The site on this target, an ABM domain-containing protein, poses a problem of mixed chemistry. Hydrophobic side chains from a helix and a neighbouring strand lie among charged ones, so a nanobody must cover the greasy surface without stranding a charge or a backbone polar group. All structures and binding effects here are computed predictions, not experimental measurements.

Target: MDVSVYTLGIWLVKPGHEDDFVKAWKDMADRTHKDYPGGRGLLMRDRDVPNRFISTGPWASLEQVEQWRASAAFTEGLASVRDIIEHFEPHTLDEAATIG

Starting nanobody: QVQLVESGGGLAKPGGSLRLSCVATGTTLGIYNMGWYRQAPGKDRELVAEISFTGRTNYADSVKGRFTISRDDAKNAVYLQMSDLKSEDTAVYYCNIRAPWASPRRGDKGNYWGQGTRVTVSS

Numbering runs sequentially along each chain, not by an antibody scheme. Changes are always in the nanobody, and each design is made from and compared with the running best, initially the starting sequence.

## Design 1: position 31

The change is isoleucine 31 to valine, in CDR1, where Ile31 rests against the target's helical Thr75, Leu78 and Ala79. Predicted stability is essentially unchanged, so the running best stays. Valine keeps Leu78 and Ala79 but falls short of Thr75, a contact that seems dispensable here. The nanobody's Arg56 also shifts its hydrogen bond from the target's Glu86 backbone to His87.

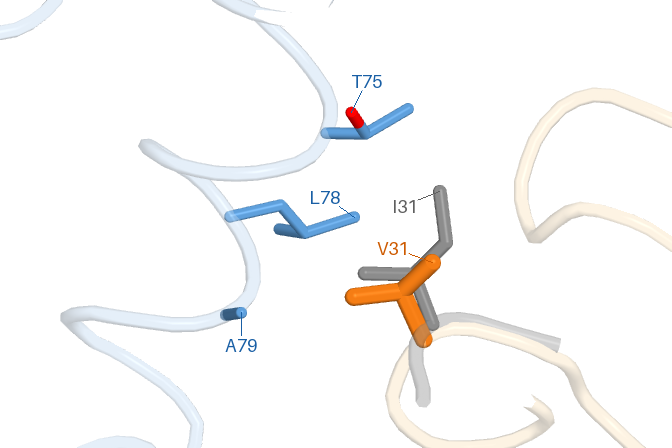
Isoleucine 31 to valine beside Thr75, Leu78 and Ala79, with the old side chain gray, the new one orange and target residues blue. Only one of the repeated predictions is pictured each time, with dashes for its possible hydrogen bonds; some don't hold up in repeat predictions, and the text doesn't count them.

## Design 2: position 56

Arginine 56 to lysine alters a CDR2 residue that lies against the target's Glu86 and hydrogen-bonds to its backbone. The complex is predicted to be about as stable as before, and the change is not kept. Lysine finds no lasting partner, suggesting that the arginine's contacts contribute little.

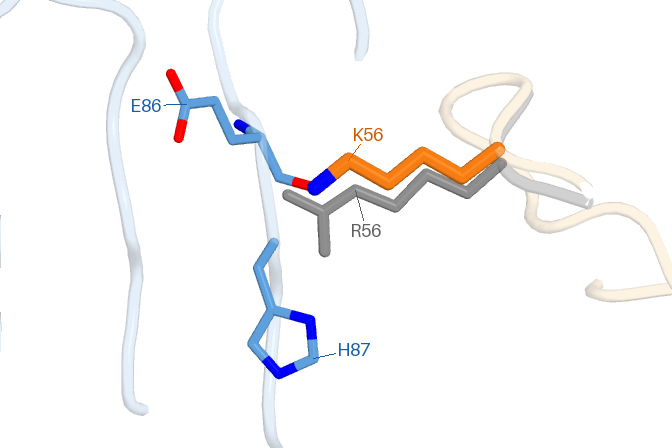
Arginine 56 to lysine, with the target's Glu86 and His87.

## Design 3: position 104

Proline 104 to serine affects a CDR3 residue with no persistent target contact. The prediction hardly moves, and proline stays. Serine makes no contact either, and the loop apparently tolerates losing this proline's backbone restraint.

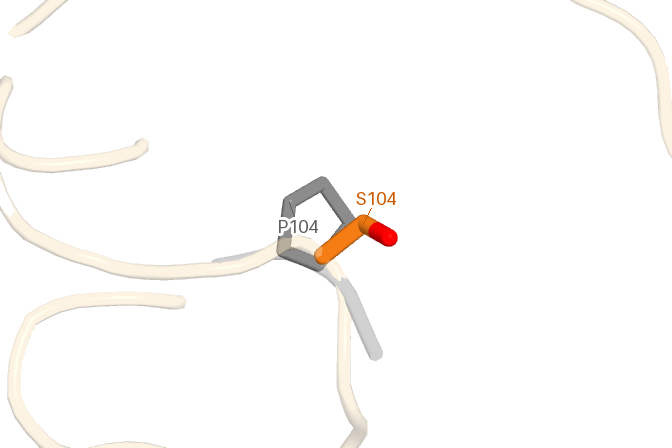
Proline 104 to serine, with no target residue close enough to draw.

## Design 4: positions 30 and 100

Glycine 30 to valine comes with proline 100 to arginine. The Gly30 backbone hydrogen-bonds to the target's Arg82, while Pro100, in CDR3, sits against Phe88 and Pro90. The pair is predicted to destabilize the complex greatly and is dropped. No reliable binding mode emerges. Valine may strain the CDR1 backbone, or arginine may fit poorly on a nonpolar patch.

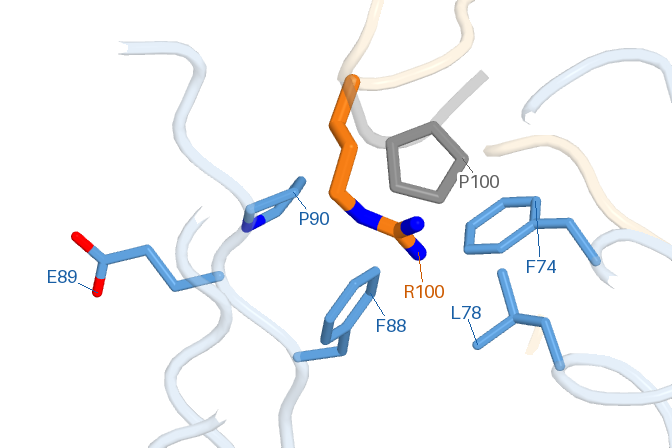
Proline 100 to arginine, laid onto the earlier pose near the target's Phe74, Leu78, Phe88 and Pro90.

## Design 5: positions 54 and 56

Here the changes are threonine 54 to aspartate and arginine 56 to asparagine, at CDR2 residues touching the target's Ile85 and Glu86, respectively. A large destabilization is predicted, and neither is kept. The nanobody cannot be placed with confidence. Adding a negative charge near Glu86 while removing a positive one could plausibly cause repulsion.

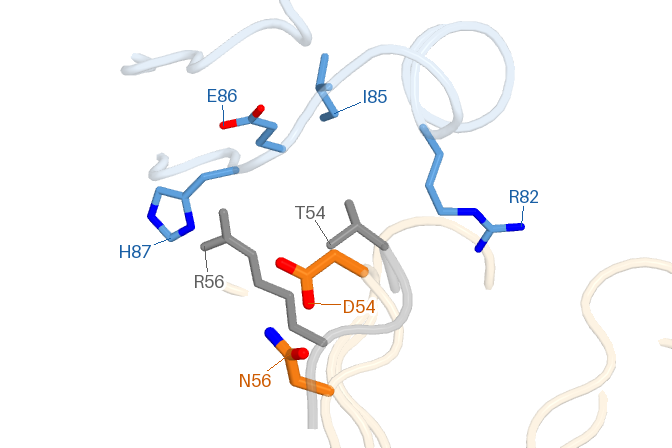
Threonine 54 to aspartate and arginine 56 to asparagine, with the target's Arg82, Ile85, Glu86 and His87.

## Design 6: positions 53 and 100

Phenylalanine 53 to glutamate is paired with proline 100 to valine. Phe53, in CDR2, nestles among the target's Leu78, Arg82, Ile85 and Phe88, and Pro100 meets Phe88 and Pro90. Together the changes are predicted to destabilize the complex severely, so both are discarded. The pose is uncertain, but burying a carboxylate among mostly hydrophobic groups is probably costly. Valine's share is unknown.

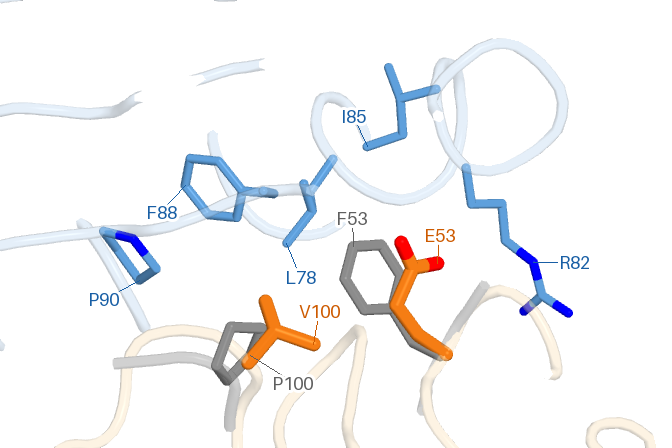
Phenylalanine 53 to glutamate and proline 100 to valine, laid onto the earlier pose beside the target's Leu78, Ile85, Phe88 and Pro90.

## Design 7: positions 30 and 101

Glycine 30 to phenylalanine accompanies tryptophan 101 to phenylalanine. Gly30 bonds to the target's Arg82, and Trp101, in CDR3, spans Arg69, Phe74 and Pro90. This is predicted to destabilize the complex, and the running best stands. No convincing pose results. The smaller ring may cover less of the tryptophan's patch, though the bulk added at position 30 could equally be responsible.

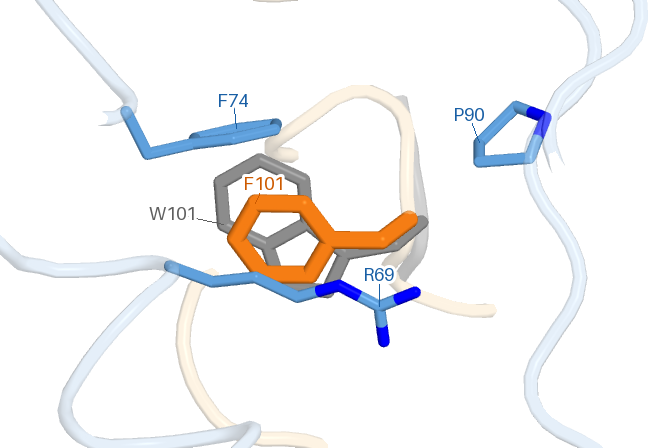
Tryptophan 101 to phenylalanine, with the target's Arg69, Phe74 and Pro90.

## Design 8: position 53

Phenylalanine 53 to threonine replaces the ring lying among the target's Leu78, Arg82, Ile85 and Phe88. By itself, this change is predicted to destabilize the complex greatly, and phenylalanine stays. The nanobody has no dependable pose, probably because a short, partly polar side chain cannot fill the hydrophobic space between helix and strand.

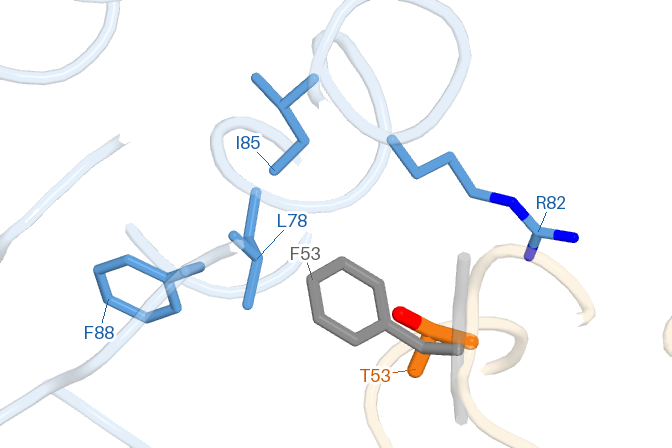
Phenylalanine 53 to threonine, laid onto the earlier pose among the target's Leu78, Arg82, Ile85 and Phe88.

## Design 9: positions 31 and 108

Isoleucine 31 to leucine comes with aspartate 108 to serine. Ile31 touches the target's Thr75, Leu78 and Ala79; Asp108, in CDR3, has no regular partner. The pair is predicted to stabilize the complex and becomes the running best. Leucine meets the same residues, and serine meets none. The target's Arg82 loses both a salt bridge to framework Asp73 and a like-charged neighbour in framework Arg71. Leucine's branching may fit the helix better, but the contacts do not settle which change helps.

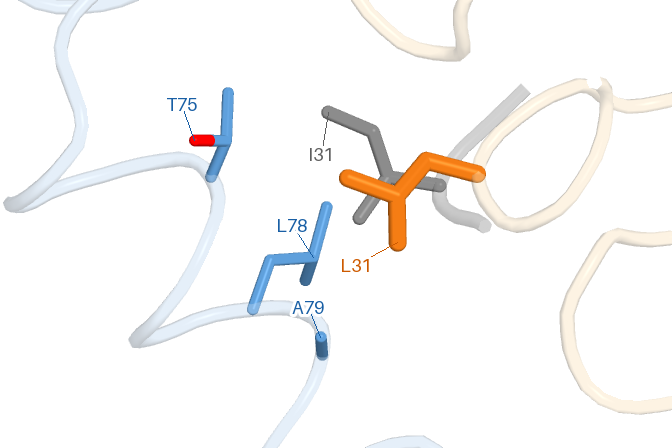
Isoleucine 31 to leucine against the target's Thr75, Leu78 and Ala79.

## Design 10: positions 53 and 54

Phenylalanine 53 to tyrosine is combined with threonine 54 to alanine. Phe53 occupies its hydrophobic niche, while Thr54 now touches the target's Ile85 and Glu86 and hydrogen-bonds to the Glu86 backbone. The complex is predicted to be strongly destabilized, and neither change survives. No pose is trustworthy. Tyrosine may bury an unsatisfied hydroxyl, while alanine lacks the hydroxyl that could bond to the strand.

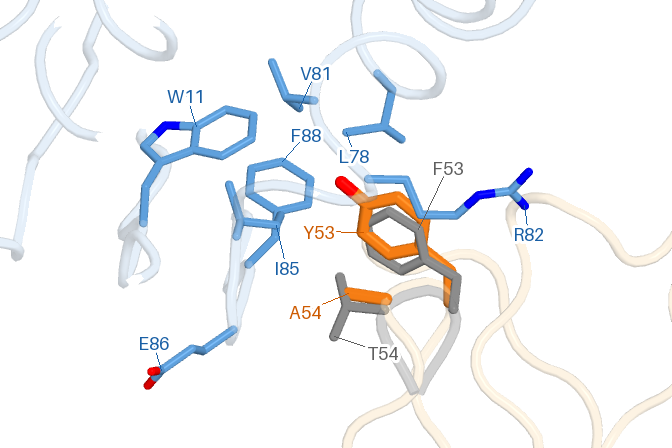
Phenylalanine 53 to tyrosine and threonine 54 to alanine, with the target's Trp11, Leu78, Val81, Ile85, Glu86 and Phe88.

## Design 11: positions 53 and 56

Phenylalanine 53 to glutamine and arginine 56 to leucine replace the ring between the target's Leu78 and Phe88 and a side chain now resting on His87. Heavy destabilization is predicted, so the running best remains. The placement is again unreliable. A polar amide in the hydrophobic niche is the likelier cause, given design 8, though leucine may contribute.

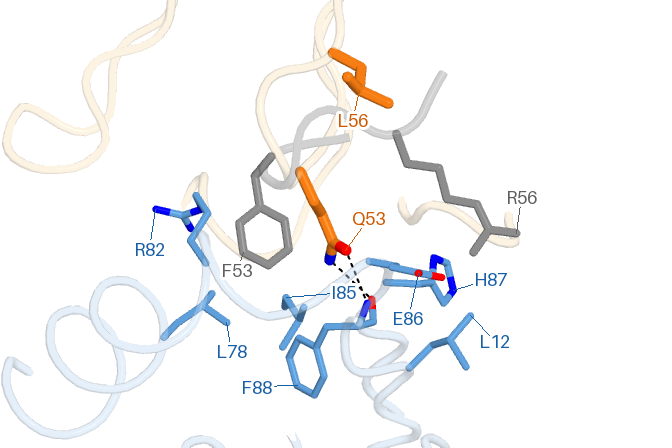
Phenylalanine 53 to glutamine and arginine 56 to leucine, with the target's Leu78, Ile85, His87 and Phe88.

## Design 12: positions 30 and 56

Glycine 30 to phenylalanine is joined by arginine 56 to lysine, at residues contacting the target's Arg82 and His87, respectively. The combination is predicted to destabilize the complex and is set aside. Phe30 leans on Ala79 and Arg82 but loses the backbone hydrogen bond, and Lys56 only grazes Glu86. Arg82 instead bonds to the nanobody's Phe53 backbone and returns to Asp73 and Arg71. Since lysine was neutral earlier, suspicion falls on position 30.

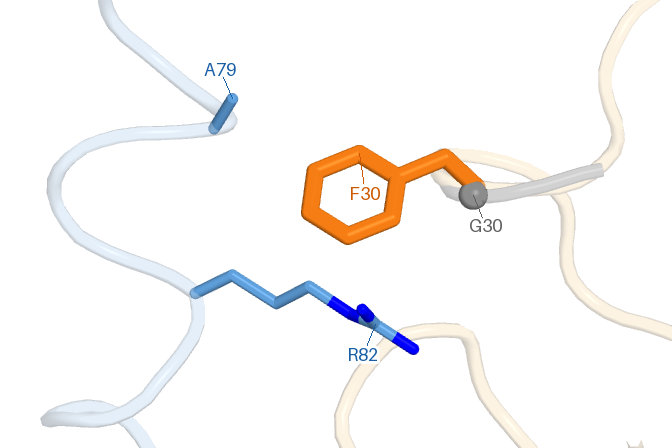
Glycine 30 to phenylalanine beside the target's Ala79 and Arg82.

## Design 13: positions 31 and 52

Leucine 31 to glutamate comes with serine 52 to aspartate. Leu31 covers the target's Thr75, Leu78 and Ala79; Ser52, in CDR2, has no stable contact. These changes are predicted to destabilize the complex and are not kept. Glu31 retains Ala79 and forms a salt bridge with Arg82 but leaves Thr75 and Leu78, while Asp52 brushes His87. The nanobody's Thr54 loses its hydrogen bond, and Pro100 trades Pro90 for Leu78. The salt bridge apparently cannot repay these disruptions.

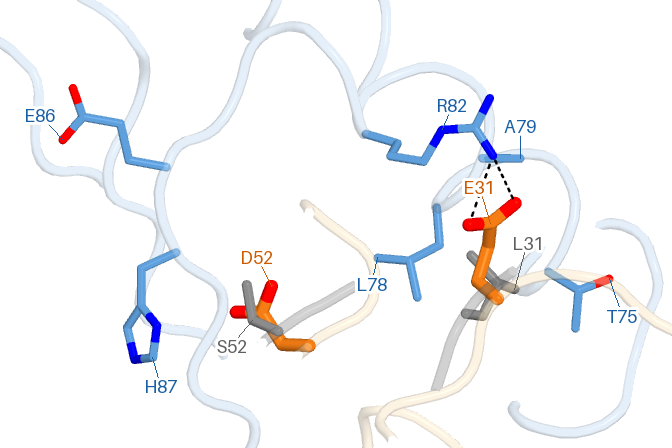
Leucine 31 to glutamate and serine 52 to aspartate, with the target's Thr75, Leu78, Ala79, Arg82 and His87.

## Design 14: position 110

Glycine 110 to tyrosine alters a CDR3 position with no sustained target contact. This change is predicted to stabilize the complex and is carried forward. Tyrosine only skims the target's Ala70, but the nanobody's Trp101 now also reaches Leu78. The benefit may therefore be indirect, with a better-supported loop seating the tryptophan more fully.

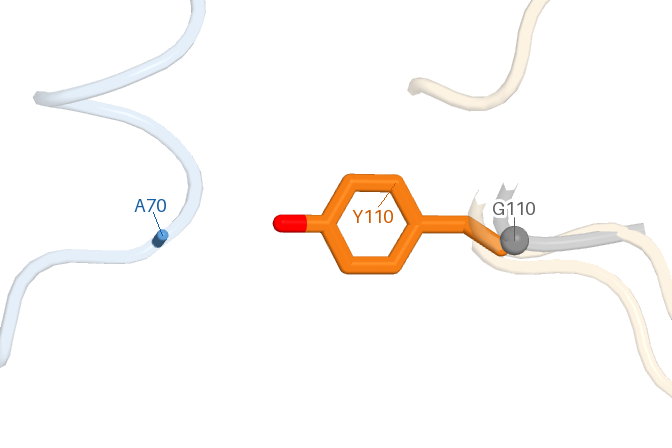
Glycine 110 to tyrosine near the target's Ala70.

## Design 15: positions 34 and 109

Methionine 34 to leucine, in CDR1, is paired with lysine 109 to glycine, in CDR3; neither original residue steadily touches the target. Stabilization of the complex is predicted, and both enter the running best. The new residues make no lasting contact either, so the interface does not explain the gain. Internal packing or loop geometry might.

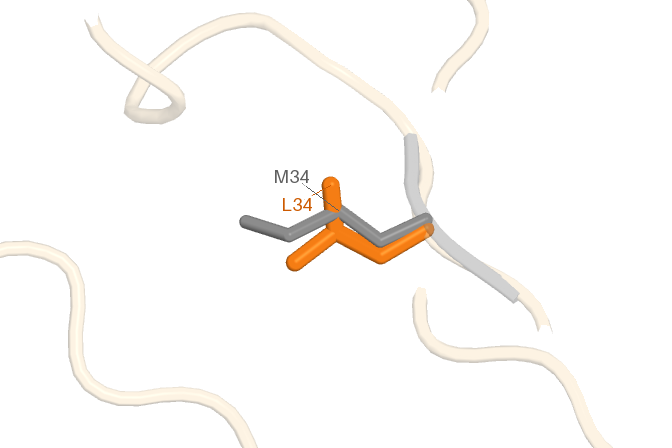
Methionine 34 to leucine, with no target residue within drawing range.

## Design 16: positions 31 and 110

Leucine 31 to isoleucine accompanies tyrosine 110 to threonine. Leu31 lies on the target's Thr75, Leu78 and Ala79, and Tyr110 lightly touches Arg69 and Ala70. The pair is predicted to destabilize the complex sharply and is dropped. Isoleucine keeps the same partners, but threonine has none. The nanobody's Trp101 loses Leu78 and Pro100 loses Phe88, although Asp73 regains its salt bridge. This fits a supporting role for tyrosine, without excluding a cost from isoleucine.

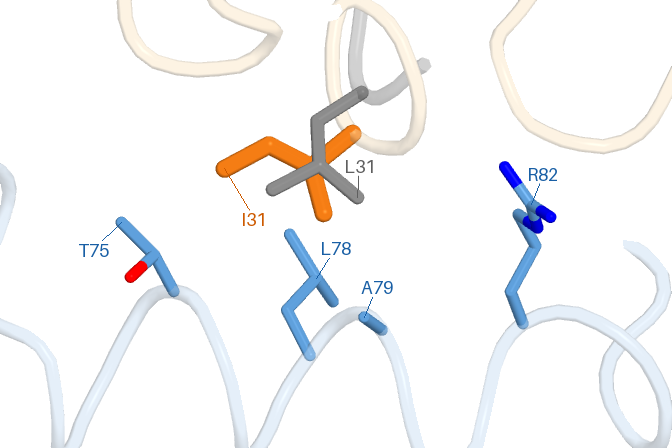
Leucine 31 to isoleucine, with the target's Thr75, Leu78, Ala79 and Arg82.

## Design 17: positions 30 and 31

Glycine 30 to aspartate and leucine 31 to valine alter the backbone partner of the target's Arg82 and the side chain covering Thr75, Leu78 and Ala79. The complex is predicted to be destabilized, leaving the running best in place. Asp30 preserves the hydrogen bond, valine misses Thr75, and framework Asp73 and Arg71 again approach Arg82. Losing glycine's flexibility or leucine's fit could each explain the result.

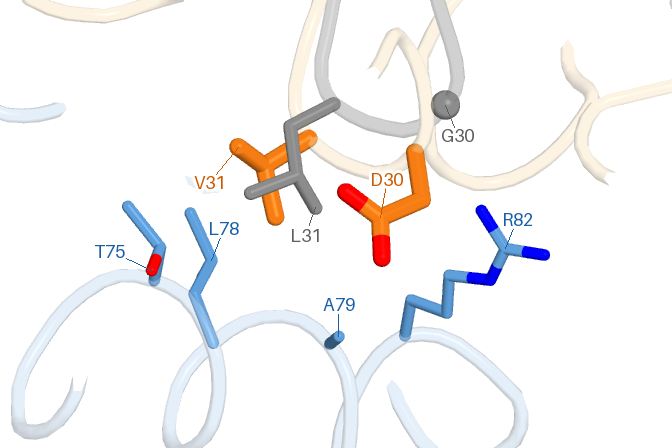
Glycine 30 to aspartate and leucine 31 to valine, with the target's Thr75, Leu78, Ala79 and Arg82.

## What this target wants

The overall best is design 15, carrying Leu31, Leu34, Ser108, Gly109 and Tyr110. It is predicted to form a far more stable complex than the starting nanobody, with moderate confidence in the interface.

Final nanobody: QVQLVESGGGLAKPGGSLRLSCVATGTTLGLYNLGWYRQAPGKDRELVAEISFTGRTNYADSVKGRFTISRDDAKNAVYLQMSDLKSEDTAVYYCNIRAPWASPRRGSGYNYWGQGTRVTVSS

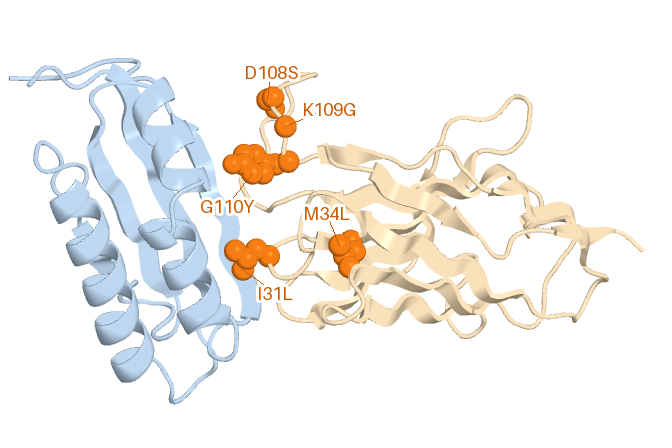
The final complex, with the target pale blue, the nanobody pale orange and side chains differing from the start as orange spheres.

The predictions favor hydrophobic coverage from all three loops. Phe53 fills the space among the target's Leu78, Arg82, Ile85 and Phe88; Leu31 lies along the helix; Pro100 meets Phe88 and Pro90; and Trp101 spans Arg69, Phe74, Leu78 and Pro90, apparently helped by Tyr110. At the edges, they favor Gly30, bonding through its backbone to the target's Arg82, and Thr54, bonding to the Glu86 backbone. The case for Gly30, Thr54, Pro100 and Trp101 rests only on paired changes, and position 56 tolerated lysine in the starting design.

The predictions argue against small or polar residues at position 53, added bulk at 30, and acidic residues at 31 or 54. Nor do they reward chasing salt bridges to the target's Arg82: every design that gained one was predicted to be less stable.